# Substitutions in a minibinder against a *Bradyrhizobium* CHAD domain-containing protein

The target was a CHAD domain-containing protein from *Bradyrhizobium*, and the sequence used may represent a single domain of it.

Target sequence: MLTSARYDQLIATLNRWLAKGPWLKHDQQLRSEPIDVYSQAILGDWRTEIWQKGQRLRTLRRKQLHRLRIRCKRYRYMLAALQSLQVSIPPHDLAFGEIATRAHRALGDLRDLDRLRKTAQRLPPHYRKSKRKLLGQADQAFQRAPEALRRTAPVEPSRRHR

The site was mostly helical, combining hydrophobic and aromatic side chains with a stretch rich in arginine and lysine. The binder was a helical miniprotein of 77 residues.

Starting design: DDDDDEDEREEVKELARPFIQLAIYVYQNSKNSPYSEKFAEVIAAPLVEFFEDISEDDDDDDDEEVVEIILEIMEEA

The predicted pose of the binder on its target:
């Protein structure tokens, strides 16, 4: 955990780097892109990746489940940063943020179960049942993602112009 | 079998890079001051909290390593 003094040093270094860092000479396209265009692109890319991994959740190995959990968390922290900046966030990104939160919690509980197994001399009681239940909870969170996306899809346009 | 620590270090850099890029955009849209305290609370605090949470999740007590990685990304830019 960072101490208050280390946090202050990091913030001061970051502020100095932003004002006078070498990036000012190299990344001109990054420097000129509007924040909402940039943020919508990365959230969209992350949402697609998280969704695709979630569709084959039960085939993912332990490291892949860990990476998915971290990416769900990253999605949430980016949303929080953007909300603090008052950047416009489309409703479908906010809705997916709630899905990512549920998935992150279930995958976190699964990680905690696996940590208990690794440190125990014996398998925890009901380990396989608990693991199956937690995987089911994560899968259920991702099942809600296509429902949310379908609800934002346009209504059939021919209905209005017969 | 054994994970390469270099691969994990690069993974952390990849995770942090979008927040650093967001900080650049905030700086460019703030014409008041390059040392605005609002930047510190809005961008850097969530970034620090994110990496502190990752450190706790991996049972790695080396918070120094996470801070060094963030500083290294800033030096590379």
């Amino acid at each position: 955990m960072l101490t208050s003094a280390r946090y202050d040093q990091l913030i001061a270094t970051l502020n100095r780097w932003l004002a006078k860092g070498p990036w000012l000479k190299h990344d001109q396209q990054l420097r000129s892109e509007p924040i909402d265009v940039y943020s919508q692109a990365i959230l969209g890319d992350w949402r697609t990746e998280i969704w695709q991994k979630g569709q084959r959740l039960r085939t993912l190995r332990r490291k892949q489940l860990h990476r998915l959990r971290i990416r769900c968390k990253r999605y949430r922290y980016m949303l929080a940063a953007l909300q603090s900046l008052q950047v416009s966030i489309p409703p479908h990104d906010l809705a997916f943020g709630e899905i990512a939160t549920r998935a992150h919690r279930a995958l976190g509980d699964l990680r905690d179960l696996d940590r208990l197994r690794k440190t125990a001399q014996r398998l925890p009681p009901h380990y396989r049942k608990s693991k199956r239940k937690l995987l089911g909870q994560a899968d259920q969170a991702f099942q809600r993602a296509p429902e949310a996306l379908r609800r934002t899809a346009p209504v059939e346009p021919s209905r209005r112009h017969r | 079998d054994d994970d390469d620590d270099e691969d994990e270090r690069e993974e952390v850099k990849e995770l942090a890079r979008p927040f650093i890029q967001l900080a650049i955009y905030v700086y460019q849209n703030s014409k008041n001051s390059p040392y605005s305290e609002k930047f510190a609370e809005v961008i850097a605090a969530p970034l620090v909290e994110f990496f502190e949470d990752i450190s706790e999740d991996d049972d790695d007590d080396d918070d120094e390593e996470v801070v060094e990685i963030i500083l290294e990304i800033m030096e590379e830019a």

None of these binders was made or assayed; all structures and binding effects are computed predictions. Each round modified the best design so far and was compared with it.

## 1. E56->V

E56->V, in binder helix 2, left predicted binding essentially unchanged. Glutamate and valine each only grazed target R115, suggesting that the negative charge had contributed little. The starting design was retained.

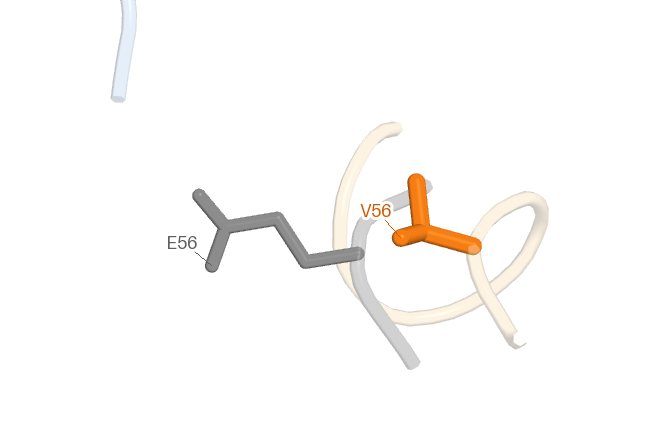
E56->V, with the old binder overlaid on the new pose and no target residue near enough to draw; close-ups show old side chains in gray, new ones in orange and target residues in blue. Only one of the repeated predictions is pictured each time, with dashes for its possible hydrogen bonds; the description keeps to bonds found in a majority of the models.

## 2. Y25->L + D58->E

Y25->L + D58->E produced a predicted gain. In helix 1, tyrosine had lain against target L30, E33, I35 and Y38, hydrogen bonding to E33 and the L30 backbone. Leucine gave up those bonds and rested against target R31, E33 and Y38, while binder Q21 switched its hydrogen bond from target Y38 to the L30 backbone. In helix 2, D58 had lacked a steady partner, and the longer glutamate just reached target H66. Neither substitution could be credited alone, and both were carried forward.

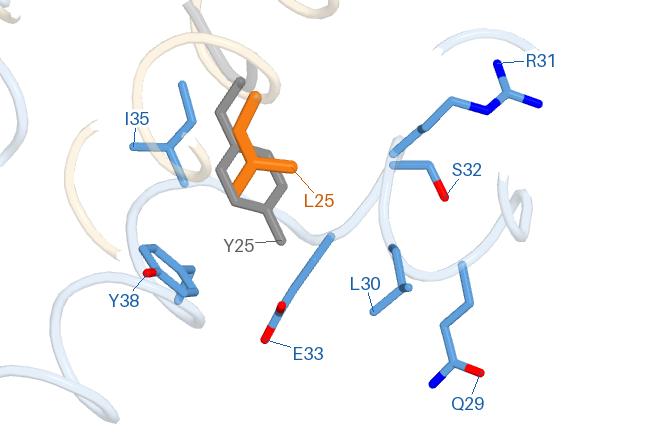
Y25->L beside target L30, R31, E33, I35 and Y38.

## 3. A40->G + P46->I

With A40->G + P46->I, both in helix 2, there was no clear predicted gain or loss. Glycine lost alanine's contact with target L14 and only brushed N15 and L18. Isoleucine settled against target A81, whereas proline had scarcely touched Y77. These small changes may have offset each other, and the pair was dropped.

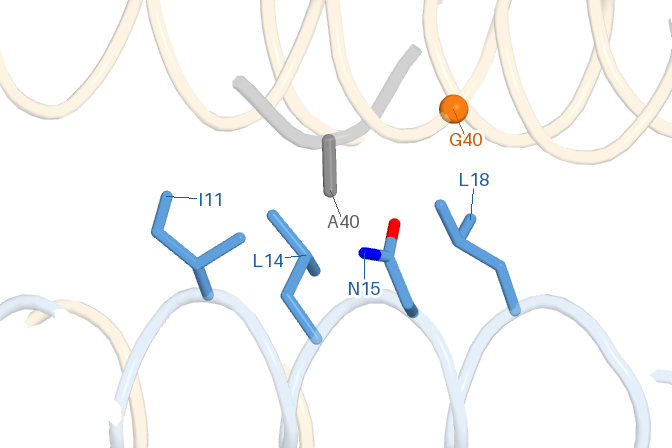
A40->G near target I11, L14, N15 and L18.

## 4. Y27->R + D63->N

Y27->R + D63->N was neutral in the prediction. In helix 1, arginine kept tyrosine's contacts with target L18 and W23, lost A19 and hydrogen bonded to the L18 backbone. Its long aliphatic stem plausibly stood in for the ring. In helix 3, asparagine lost aspartate's hydrogen bonds to the backbone of target M1 and L2. Neither substitution was kept.

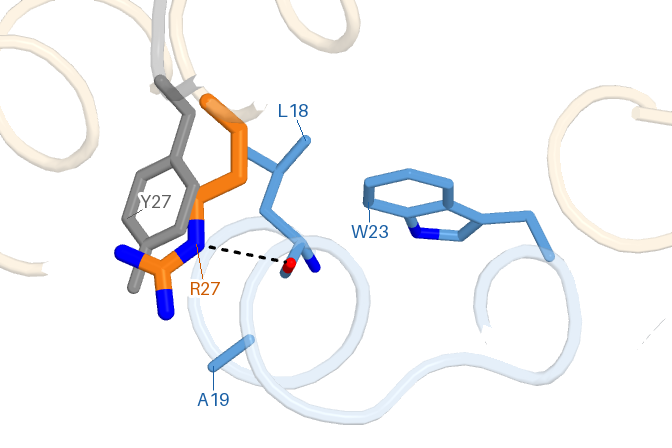
Y27->R with target L18, A19 and W23.

## 5. F50->L + L71->G

Predicted binding held level after F50->L + L71->G. Leucine in helix 2 met the same target residues as phenylalanine, K73, R74 and Y77, so an aromatic ring appeared dispensable there. Glycine in helix 3 lost the contact with target T13, and binder D57 lost its salt bridges to target R69 and R111. New contacts, including binder P18 with target I42, may have compensated. The pair was not adopted.

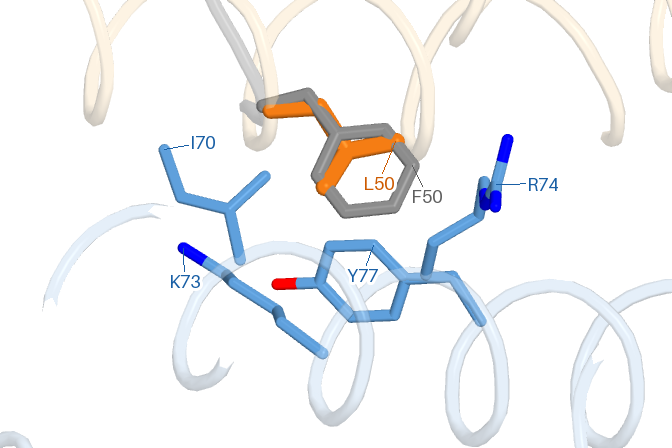
F50->L alongside target I70, K73, R74 and Y77.

## 6. L22->W + V26->M

L22->W + V26->M caused a large predicted loss. Before the change, these helix 1 residues had both leaned on target L85, with binder L22 also meeting L82. Afterwards the binder could not be placed reliably, so the new contacts were unknown. Larger side chains may have crowded this hydrophobic patch, although their separate effects were unresolved. Both were rejected.

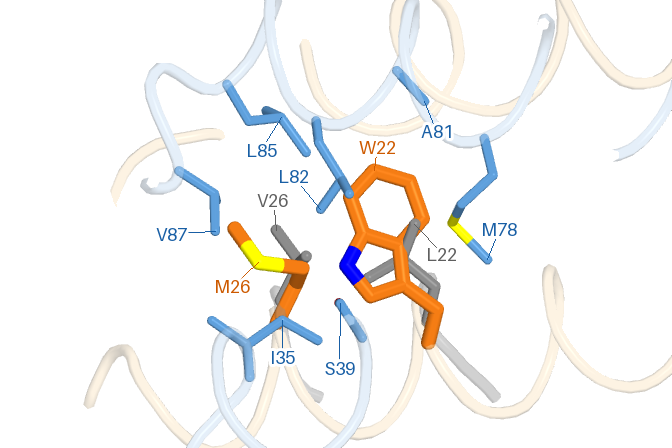
L22->W + V26->M with target I35, M78, A81, L82 and L85.

## 7. E56->K + E76->D

E56->K + E76->D made no appreciable difference to predicted binding. Glutamate 56 had no steady partner in this design, and lysine only skimmed target R115. In helix 3, the shorter aspartate lost a marginal contact with target H26. Together with round 1, this suggested that binder position 56 was indifferent to charge. The best design so far stood.

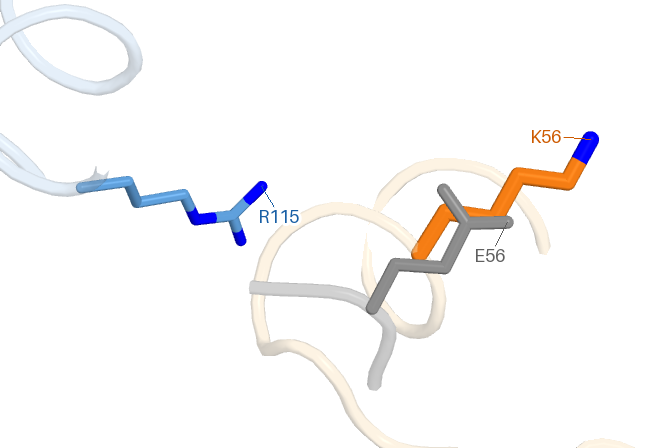
E56->K near target R115.

## 8. A77->M

A77->M, at the binder's C terminus, brought neither a predicted gain nor a loss. Methionine lay against target W17 as alanine had, while the backbone hydrogen bond to target H26 disappeared. The added hydrophobic length found no new partner, and alanine was retained.

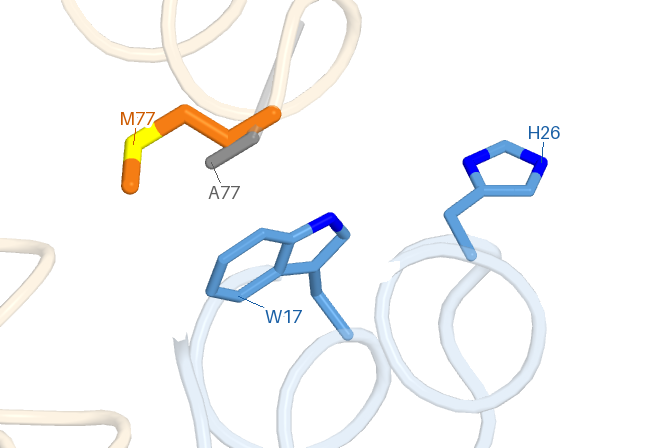
A77->M with target W17 and H26.

## 9. I24->Q + V42->N

A predicted gain followed I24->Q + V42->N. In helix 1, glutamine preserved isoleucine's contacts with target W17 and W23 and also reached L30. In helix 2, asparagine stayed against target S84 and L85, as valine had, and its backbone now hydrogen bonded to S84. Binder Q21 returned its hydrogen bond to target Y38, and the backbone of binder L15 bonded to target R74. The amides may have suited partly exposed positions, but their contributions were not separated. Both were carried forward.

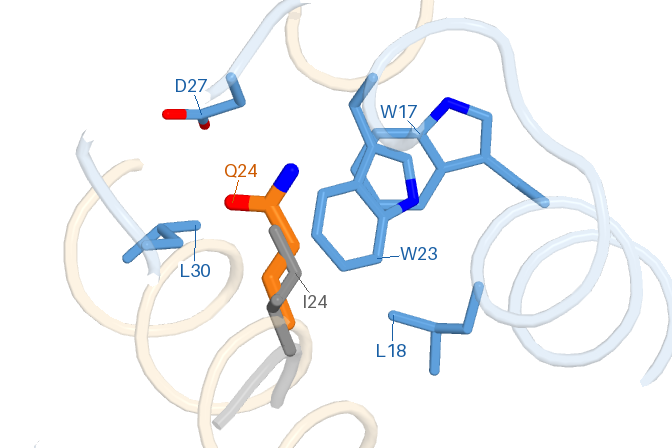
I24->Q among target W17, L18, W23, D27 and L30.

## 10. L15->E + M74->Y

L15->E + M74->Y resulted in a large predicted loss. In helix 1, glutamate formed salt bridges with target R71 and R74 but lost leucine's contact with I70 and backbone hydrogen bond to R74. Binder E11 also lost its salt bridge to target R71. In helix 3, tyrosine kept methionine's contacts with target L14 and W17 but not T13. Ion pairs may have been a poor replacement for leucine's nonpolar fit, though the tyrosine could also have been responsible. The pair was discarded.

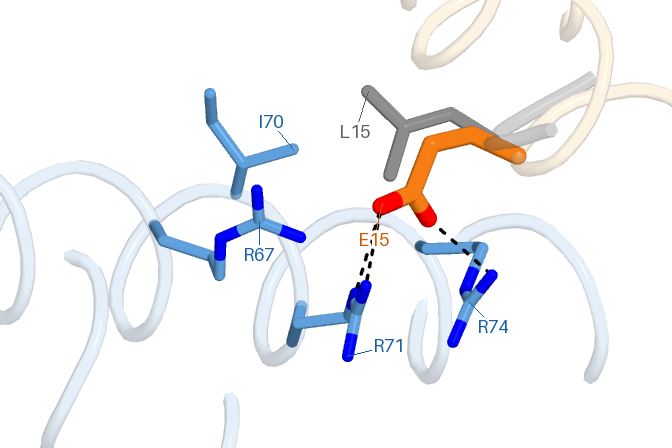
L15->E facing target R67, I70, R71 and R74.

## 11. E41->R

For E41->R, in helix 2, the predicted effect was negligible. Glutamate had only glanced off target Y7 and I11, whereas arginine formed a salt bridge with target D8. Exposed ion pairs often yield little because water already stabilizes their charges, which may have applied here. The substitution was not kept.

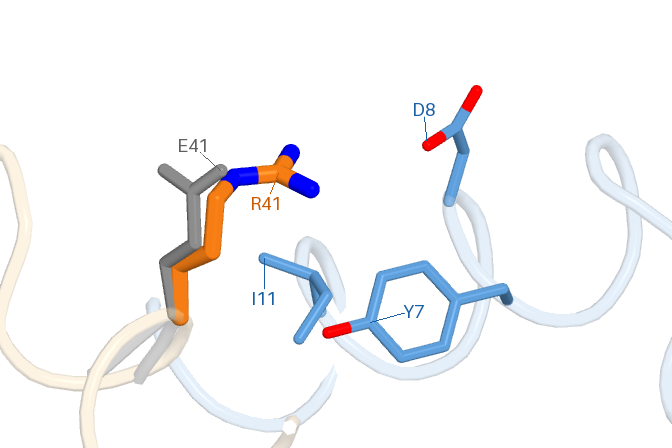
E41->R near target Y7, D8 and I11.

## 12. F19->E + L25->I

The helix 1 pair F19->E + L25->I led to a large predicted loss. Phenylalanine had nestled against target R74, Y77 and M78, but glutamate retained only R74. Binder L22 also shifted from target L82 and L85 toward I35 and M78. Isoleucine 25 added target L30 and I35 to leucine's contacts with E33 and Y38. Replacing a ring with a charge on a largely nonpolar surface was the likelier cause, although it was not tested alone. Neither substitution was retained.

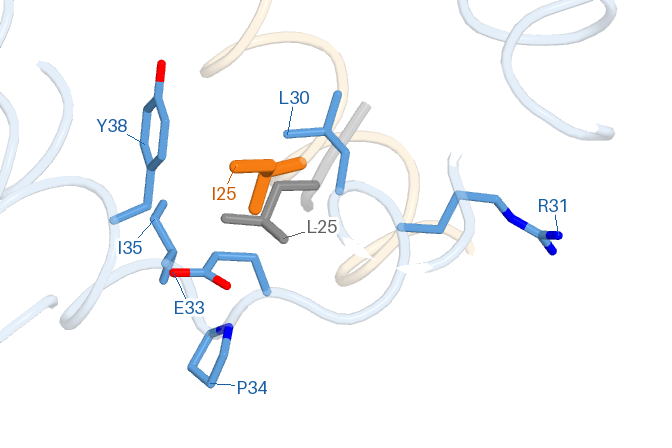
L25->I with target L30, R31, E33, I35 and Y38.

## 13. L25->T

L25->T, in helix 1, gave a predicted gain. Threonine kept leucine's contact with target E33 and exchanged Y38 for I35. Binder Q21 and Q24 now met target R31, and binder P18 reached target I42. A small, partly polar residue may have let this helix seat more favorably beside the target loop. Threonine was carried forward.

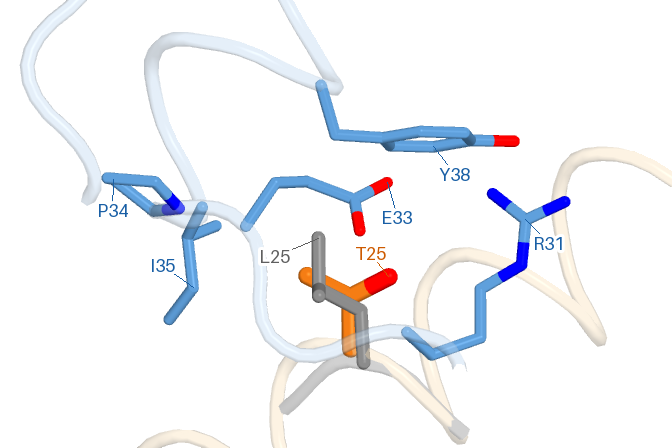
L25->T beside target R31, E33, P34, I35 and Y38.

## 14. E14->Q + Q21->R

E14->Q + Q21->R, both in helix 1, incurred a predicted loss. Position 14 remained in marginal contact with target R74. Arginine 21 still touched target Y38 but lost glutamine's hydrogen bond to it and the contact with R31. A positive charge may have been unwelcome near that target arginine, although removing a negative charge near R74 could also have mattered. The pair was rejected.

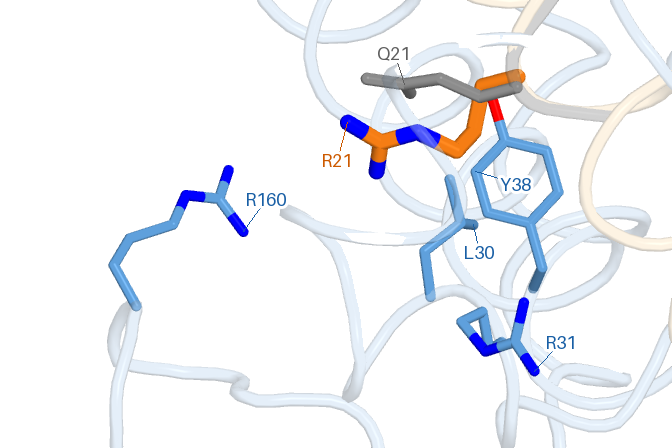
Q21->R near target L30, R31, Y38 and R160.

## 15. L15->W + A77->F

The outcome of L15->W + A77->F was a predicted loss. In helix 1, tryptophan met target I70, R71 and R74, like leucine, but the backbone hydrogen bond to R74 vanished, as did the salt bridge from binder E11 to target R71. The terminal phenylalanine lost alanine's contact with target W17 and only brushed W23 and H26. Either ring may have fitted poorly, and neither was kept.

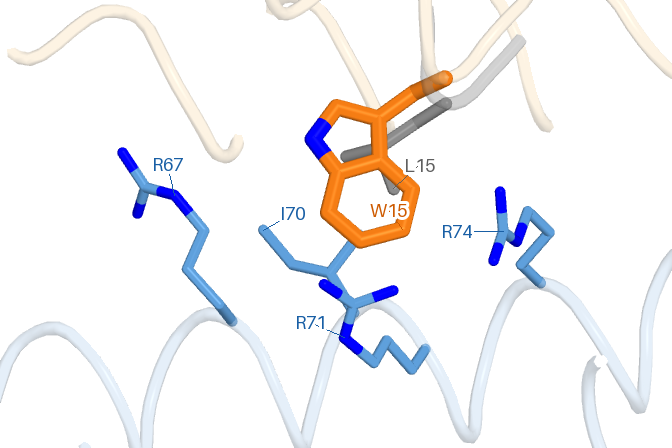
L15->W with target R67, I70, R71 and R74.

## 16. E11->L

E11->L, in helix 1, barely altered predicted binding. Leucine remained against target R67 but could not reproduce glutamate's salt bridges to R67 and R71. Those ion pairs therefore seemed to add little over a nonpolar contact. Glutamate was retained.

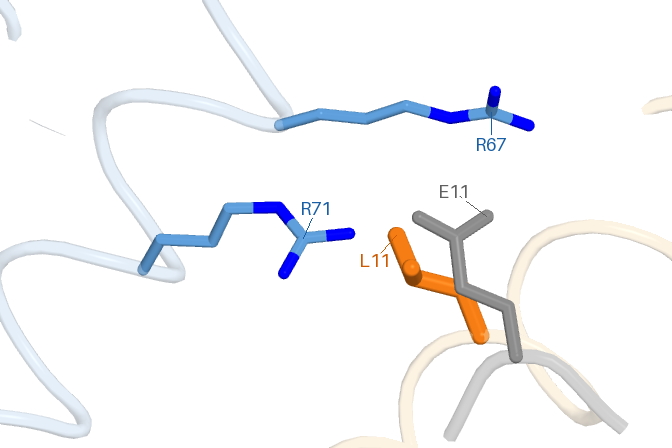
E11->L beside target R67 and R71.

## Final design and target preferences

The best design overall came from round 13 and differed from the start by I24->Q + Y25->T + V42->N + D58->E. It showed a large predicted gain over the starting design, with a confidently modelled interface.

Final design: DDDDDEDEREEVKELARPFIQLAQTVYQNSKNSPYSEKFAENIAAPLVEFFEDISEDEDDDDDEEVVEIILEIMEEA

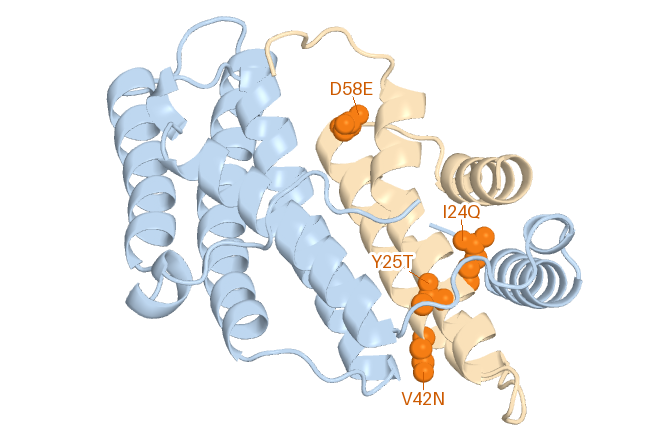
The final complex, with the target in pale blue, the binder in pale orange and side chains that differ from the start as orange spheres.

The predictions favored keeping the hydrophobic face of binder helix 1: L15 against target I70, R71 and R74, F19 against R74, Y77 and M78, and L22 against Y38, L82 and L85. Charge at binder position 15 or 19, and added bulk at 15 or at 22 and 26, accompanied predicted losses, though always in paired substitutions.

Around the target loop and W23, the predictions favored neutral polar side chains: binder Q21 bonding to target Y38, Q24 against W17, W23 and R31, and the small T25 against E33 and I35. The threonine was the only substitution to give a predicted gain alone. Binder N42, beside target S84 and L85, and E58, near H66, each arrived as part of a favorable pair.

Binder positions 27 and 50 tolerated nonaromatic side chains that preserved most contacts, and altering the charge at 11, 41 or 56 had little predicted effect. Overall, the models favored well-fitted nonpolar contacts bordered by uncharged polar groups, and argued against trading those contacts for salt bridges or crowding them with larger residues.